Scientist: The target is a cupin domain-containing protein from Enterobacteriaceae.

Target sequence: APGARTVFDAQQTMLVEPVFPWDEQLRFDMFAVTLAPGAQSDSTPHERGVTEHVVVIEGELELQTDGVWRRLGPGEGLKFAGDRPHAYRNATSLPVRFHSLIHYPSP

Starting binder: MEEVRERLERLLDDLGLSRSVHHEFRVEEDEDGNLVFRARNRKTGKEAYLVIYLDDDGQLVVRDQNGEEYPMSSIEELMDFVRIFIFEFVQ

The two are predicted to dock like this:
Amino acid sequence: APGARTVFDAQQTMLVEPVFPWDEQLRFDMFAVTLAPGAQSDSTPHERGVTEHVVVIEGELELQTDGVWRRLGPGEGLKFAGDRPHAYRNATSLPVRFHSLIHYPSP
Amino acid sequence: MEEVRERLERLLDDLGLSRSVHHEFRVEEDEDGNLVFRARNRKTGKEAYLVIYLDDDGQLVVRDQNGEEYPMSSIEELMDFVRIFIFEFVQ
Repeated sequence: APGARTVFDAQQTMLVEPVFPWDEQLRFDMFAVTLAPGAQSDSTPHERGVTEHVVVIEGELELQTDGVWRRLGPGEGLKFAGDRPHAYRNATSLPVRFHSLIHYPSP
Repeated sequence: MEEVRERLERLLDDLGLSRSVHHEFRVEEDEDGNLVFRARNRKTGKEAYLVIYLDDDGQLVVRDQNGEEYPMSSIEELMDFVRIFIFEFVQ
């Protein structure tokens, strides 16, 4: 079941589940992501104008934007440009859960 | 392999990604009957894919575009892998 699955296997250091599916009218999608201790996920460049919002639900997330790592705890969030390099990591000994909303510009 | 195709197509429908004007996700079949889960960013042309197949021992395996192979213990583990692939592609 979504949200109850925090067990990681040897090959996967992340769990991803949808919070909201792609919304054509509002042009976003939203995922719940859980990162294992020590895990890191790096972005690749997206189309110009993509904006991302992250809110931490549980644990502590480190988020790199513009070459700078920022630490976020439960209830804290960050809005950033998704069309530039960014990265998520868990530098703690416990899982971290966050929601990621990805918003796309009008054509 | 038929169940896997159905699960992948249902996943795309559930995520609304079959309707996306920004990304194209498709489940294809190659000449050998392997499934290819393909992603494309419609604006940038960025592409990625996974090949999903049964090996000679009947083991479910995912091979990424770099050639790295990941044996899957279940269809549920495969679906977890695909959800990560999707998130990594769109984030």

Every structure and binding outcome here is a computational prediction, not a measurement.

The first trial pairs L15S with Y70I. The binder's L15 packs on target P18 and shares a backbone hydrogen bond with W22, while Y70 rests on target Q11. Would these mutations impair recognition?

Colleague: Yes, recognition is predicted to suffer, so the starting design stays. S15 keeps those contacts, but I70 only grazes Q11. Smaller side chains may cover less surface, though either mutation could be responsible.

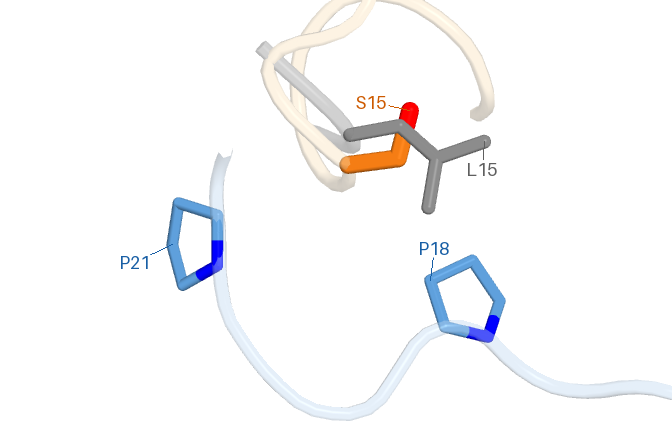
L15S near target P18 and P21, with the old side chain gray, the new one orange and target residues blue. Each close-up shows one of several predicted models, with close polar atoms joined by dashes; the text goes by what most predictions agree on, which may be fewer bonds.

Scientist: The binder's P71 hydrogen-bonds through its backbone to target Q11. What does P71L mean for binding?

Colleague: Predicted binding is essentially unaltered, and the mutation is dropped. Leucine keeps the bond, which presumably doesn't depend on the side chain.

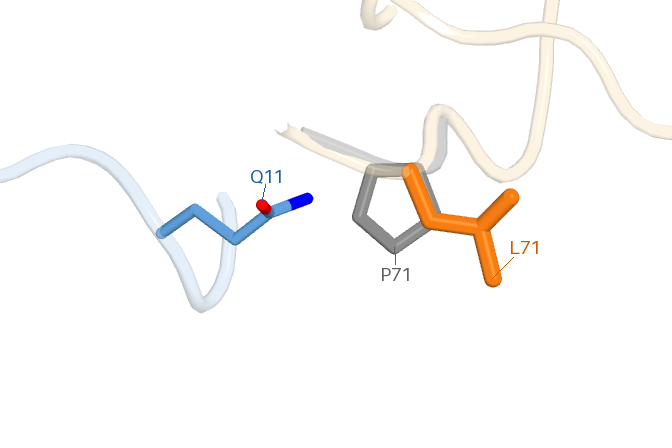
P71L beside target Q11.

Scientist: Binder loop residue M72 brushes target Q11 and Q12. How does M72L alter the interaction?

Colleague: The modelled interaction is much the same, so methionine stays. L72 has no lasting target contact, but there was probably little to lose.

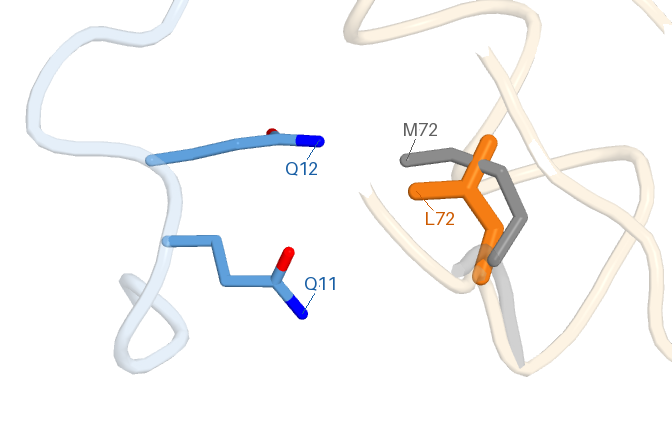
M72L with target Q11 and Q12.

Scientist: If Y70K replaces the tyrosine lying against target Q11, is the binder stronger or weaker?

Colleague: Neither, by prediction, and it isn't kept. Lysine packs on target F8 and Q11, so its long carbon chain may stand in for the ring.

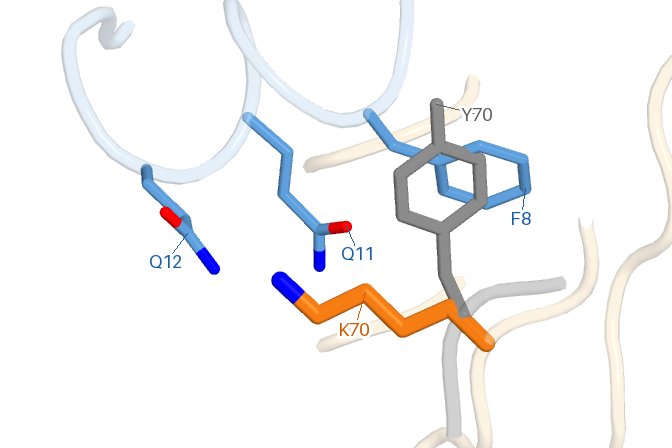
Y70K with target F8, Q11 and Q12.

Scientist: Next come S20T and E76P. The binder's S20 skims target W22, and E76, in the second helix, skims target R5. Is it true that recognition would be impaired?

Colleague: True, according to the predictions, and both are discarded. T20 packs on W22, P76 has no steady contact, and the binder's E77 loses a backbone hydrogen bond to target Q12. Proline may disturb the helix, but its effect isn't isolated.

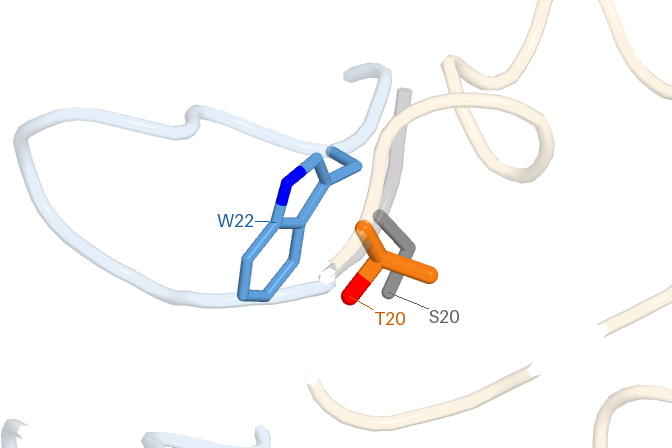
S20T beside target W22.

Scientist: The binder's R19 lightly touches target W22 and E24, while F87 nestles among target M14, V16, F31, V33, Y88 and S100. What follows from R19L with F87R?

Colleague: Predicted binding is greatly reduced, and neither is kept. No reliable bound arrangement emerges. Burying a charge in that largely hydrophobic pocket is the likely problem, though R19L may contribute.

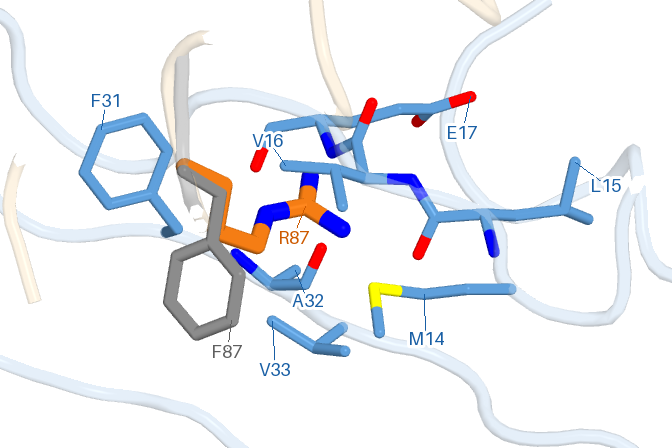
F87R laid onto the earlier design's pose, with target M14, V16, F31 and V33 among the residues drawn.

Scientist: Back to the binder's L15, against target P18 and backbone-bonded to W22. How does L15F alone change the interaction?

Colleague: The predicted interaction is enhanced, making this the best design so far. Phenylalanine keeps both contacts and reaches target F31, probably filling more of that nonpolar patch.

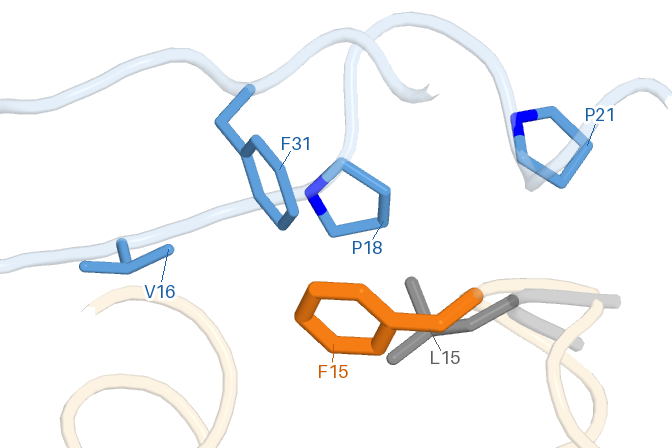
L15F with target V16, P18, P21 and F31.

Scientist: The binder's terminal Q91 hydrogen-bonds to target S41, D42, H46 and H86, and packs on Y88. Would Q91H bind more strongly or more weakly?

Colleague: More strongly in the model, so it joins L15F. Histidine hydrogen-bonds to target D29 and S100 and packs on F31, S100, L101 and I102, while its backbone bonds to H46, H86 and Y88. A polar ring seems well suited to a pocket offering both hydrogen-bond partners and greasy walls.

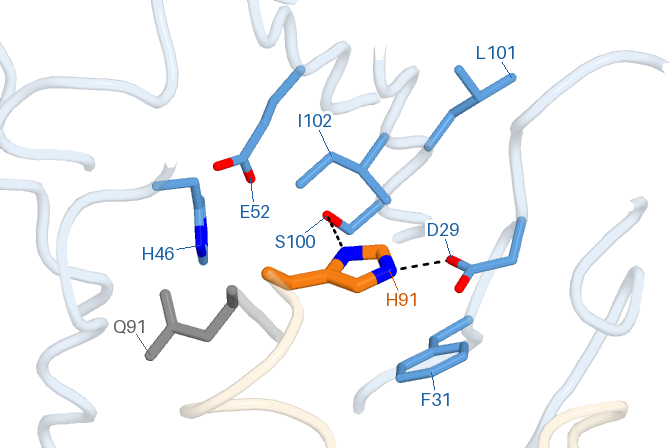
Q91H with target D29, F31, H46, E52, S100, L101 and I102.

Scientist: Now F15W with K46N. The binder's F15 covers target V16, P18 and F31, and K46 hydrogen-bonds to the backbone of target P45. Would recognition suffer?

Colleague: It is predicted to, so both are left behind. W15 keeps P18 and F31 but loses V16, and N46 only brushes target T44 and P45. Tryptophan may be too bulky, or asparagine too short to keep the bond.

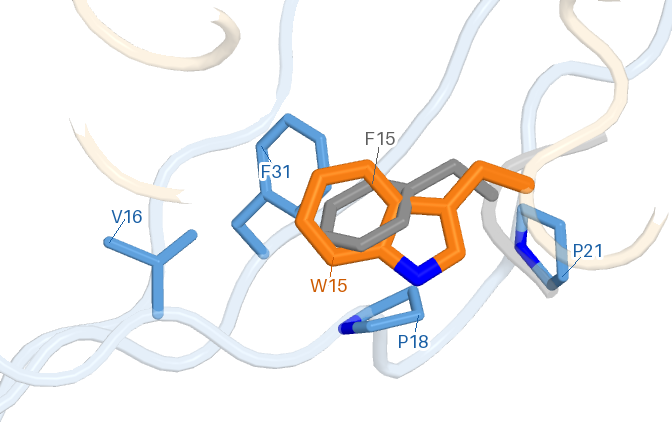
F15W with target V16, P18, P21 and F31.

Scientist: I84, on the binder's second helix, packs against target M14. What is the consequence of I84V?

Colleague: Computed binding is about unchanged, and isoleucine stays. Valine still reaches M14, so the extra carbon seems dispensable.

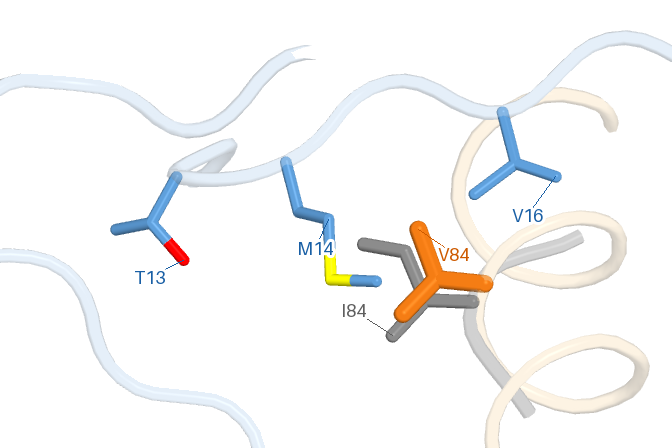
I84V with target T13, M14 and V16.

Scientist: Binder loop residue L17 leans on target W22. What does L17F do to the interaction?

Colleague: It leaves the predicted interaction about level and isn't adopted. F17 packs on target W22 and F31, but the binder's V90 loses its own contact with F31, so the changes may cancel.

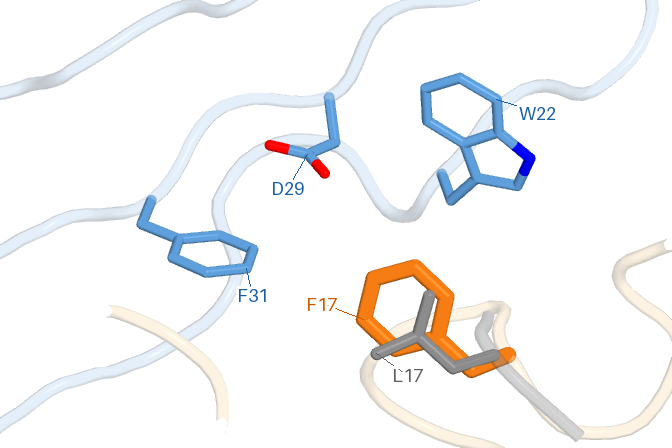
L17F with target W22, D29 and F31.

Scientist: Take L17K, H22F, E76S and V90I together. The binder's L17 touches target W22, H22 hydrogen-bonds to target R27 and E47 and packs on Y104, and E76 has no steady partner. V90 packs on target F31 and backbone-bonds to Y104. Stronger or weaker?

Colleague: Far weaker by prediction, with no dependable placement on the target, so none is retained. Phenylalanine cannot make histidine's side-chain hydrogen bonds, and lysine puts charge at a nonpolar contact. Either could matter, but the mutations can't be separated.

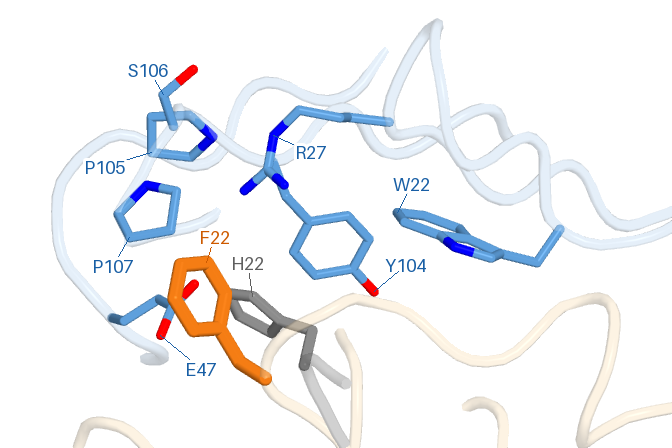
H22F with target W22, R27, E47 and Y104 through P107.

Scientist: Consider F15E with L17K. The binder's F15 sits on target V16, P18 and F31, and L17 on W22. Would this impair recognition?

Colleague: Yes, severely in the predictions, and the pair is rejected. The binder shifts position. E15 loses V16 and F31, and K17 trades W22 for a salt bridge with target D29. That ion pair apparently cannot repay the lost hydrophobic packing.

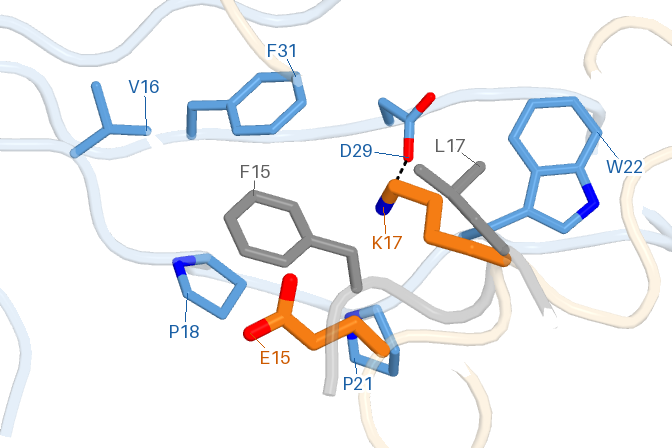
F15E and L17K with target V16, P18, P21, W22, D29 and F31.

Scientist: And L17N alone, replacing the leucine against target W22? What happens to binding?

Colleague: Predicted binding is reduced, so leucine stays. Asparagine still touches W22, but a polar amide probably suits that surface less well than leucine or phenylalanine. The binder's H22 also loses its hydrogen bond to target R27.

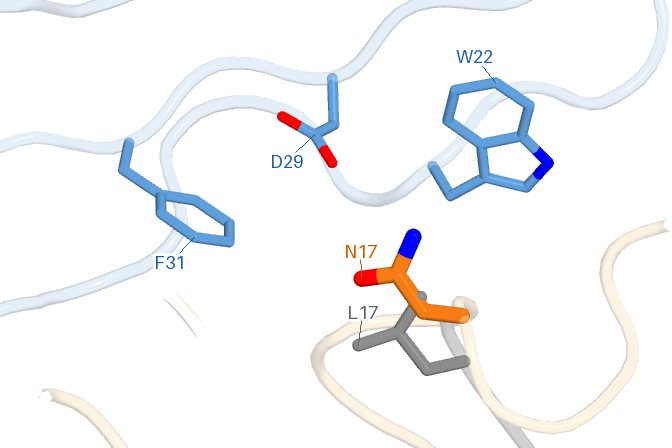
L17N with target W22, D29 and F31.

Scientist: The binder's Y53 has no steady target contact, and E77 packs on target Q11. How do Y53W and E77A alter the interaction?

Colleague: The modelled interaction is enhanced, and both enter the best design so far. W53 still makes no steady contact, and A77 just grazes target F8. However, the binder's P71 now packs on target T6 and forms a backbone hydrogen bond with F8, which M72 also packs against. Trimming the glutamate may let the target's N-terminal stretch settle closer, though W53 could act indirectly.

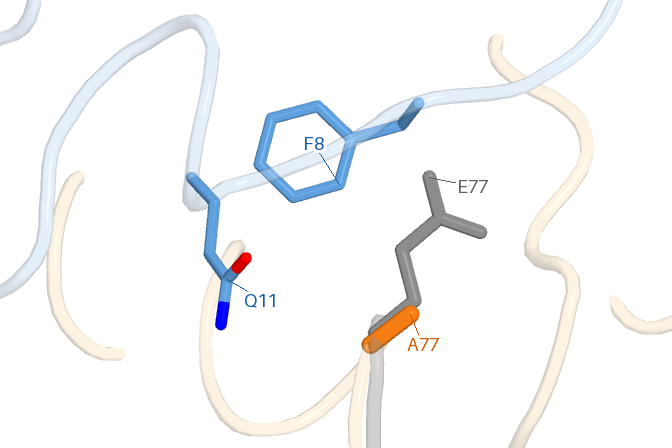
E77A with target F8 and Q11.

Scientist: In this design, the binder's I84 touches target F8 as well as M14. Does I84V make it stronger or weaker here?

Colleague: Neither; predicted binding is comparable, and isoleucine again stays. Valine keeps M14 but loses F8, and the new contacts of P71 and M72 disappear. The contacts don't explain why that costs so little.

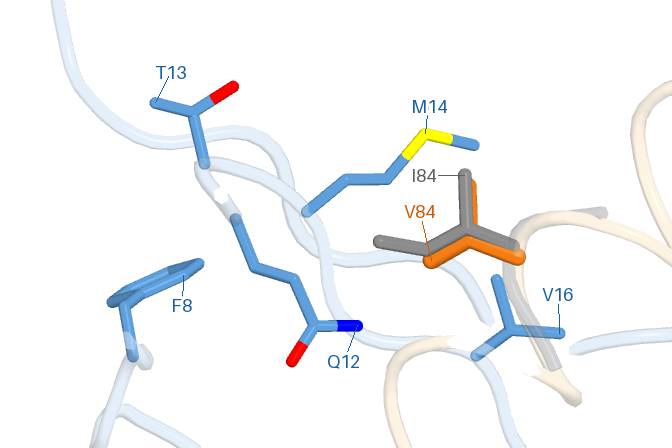
I84V with target F8, Q12, T13, M14 and V16.

Scientist: Next are V21A and F87V. The binder's V21 packs on and backbone-bonds to target E24, while F87 contacts target M14, V16, F31, V33, Y88 and F98. True or false: recognition would be impaired?

Colleague: True, as predicted, so neither carries forward. A21 keeps only the backbone bond, and V87 reaches just V16 and F31. Valine probably underfills the pocket, though the lost packing on E24 may count too.

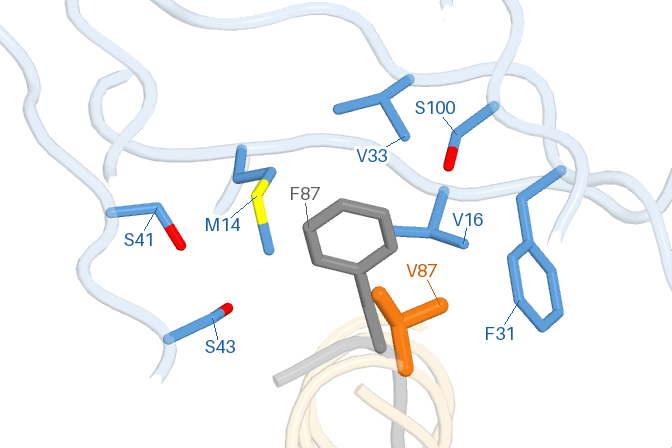
F87V with target M14, V16, F31, V33, S41, S43 and S100.

Scientist: Now combine F15L, D80K, R83L and V90L. The binder's F15 packs on target V16, P18 and F31, D80 on A10, and R83 on V16. V90 touches target F31 and backbone-bonds to Y104. What is the consequence for binding?

Colleague: Predicted binding is enhanced, and all are kept. The binder's restored L15 holds P18 and F31, K80 packs on A10 and the target's own L15, and L83 stays on V16. L90 loses F31 but backbone-bonds to target H46 as well as Y104. Leucine may suit the nonpolar V16 better than arginine does, but no single mutation can take the credit, and this doesn't show that leucine beats phenylalanine at 15.

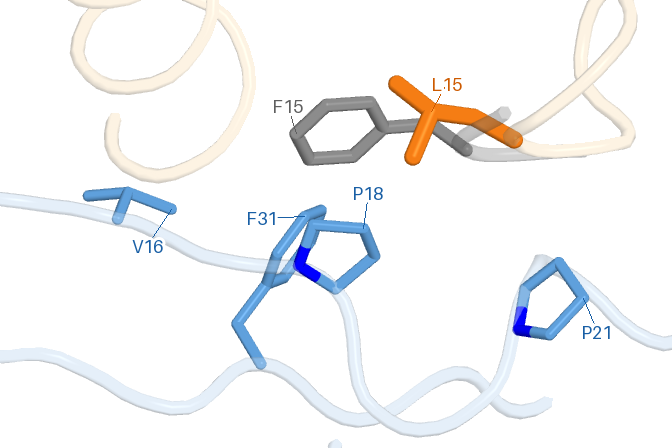
F15L with target V16, P18, P21 and F31.

Scientist: Which design is best overall?

Colleague: That one. It carries Y53W, E77A, D80K, R83L, V90L and Q91H, with position 15 back to leucine. Its predicted binding is far better than the start's, and its interface is modelled with confidence.

Final sequence: MEEVRERLERLLDDLGLSRSVHHEFRVEEDEDGNLVFRARNRKTGKEAYLVIWLDDDGQLVVRDQNGEEYPMSSIEALMKFVLIFIFEFLH

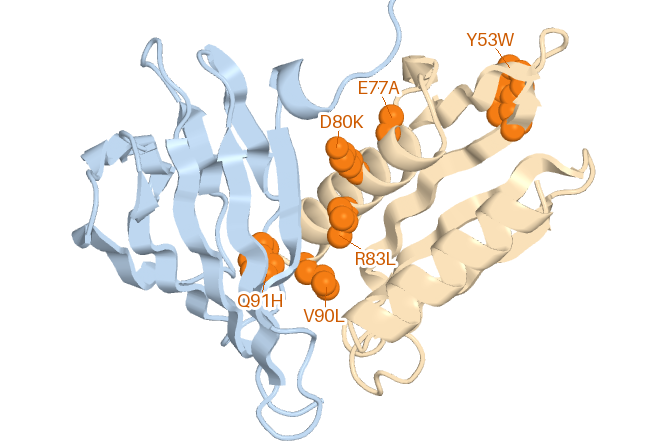
The final complex, with the target pale blue, the binder pale orange and side chains that differ from the start as orange spheres.

Scientist: So what does this target want from a binder?

Colleague: The predictions favor anchoring through the end of the binder's second helix. They favor phenylalanine at 87, in the pocket around target M14, V16, F31 and V33, and histidine at 91, which combines packing with hydrogen bonds to target D29 and S100. Backbone groups at binder positions 89 to 91 add bonds to target H46.

They also favor leucine or phenylalanine at binder positions 15 and 17, against target P18, F31 and W22. Isoleucine or valine serves at 84, and H22 provides a polar link to target E47. Alanine at 77, lysine at 80 and leucine at 83 and 90 belong to the favored design, though each is tested only alongside other mutations.

They disfavor asparagine at binder position 17. With less certainty, since these come in combinations, they argue against charge at 15, 17 or 87, serine or tryptophan at 15, a small side chain at 87, phenylalanine at 22 and proline at 76. An added contact, even a salt bridge, need not improve predicted binding when it comes at the expense of hydrophobic packing.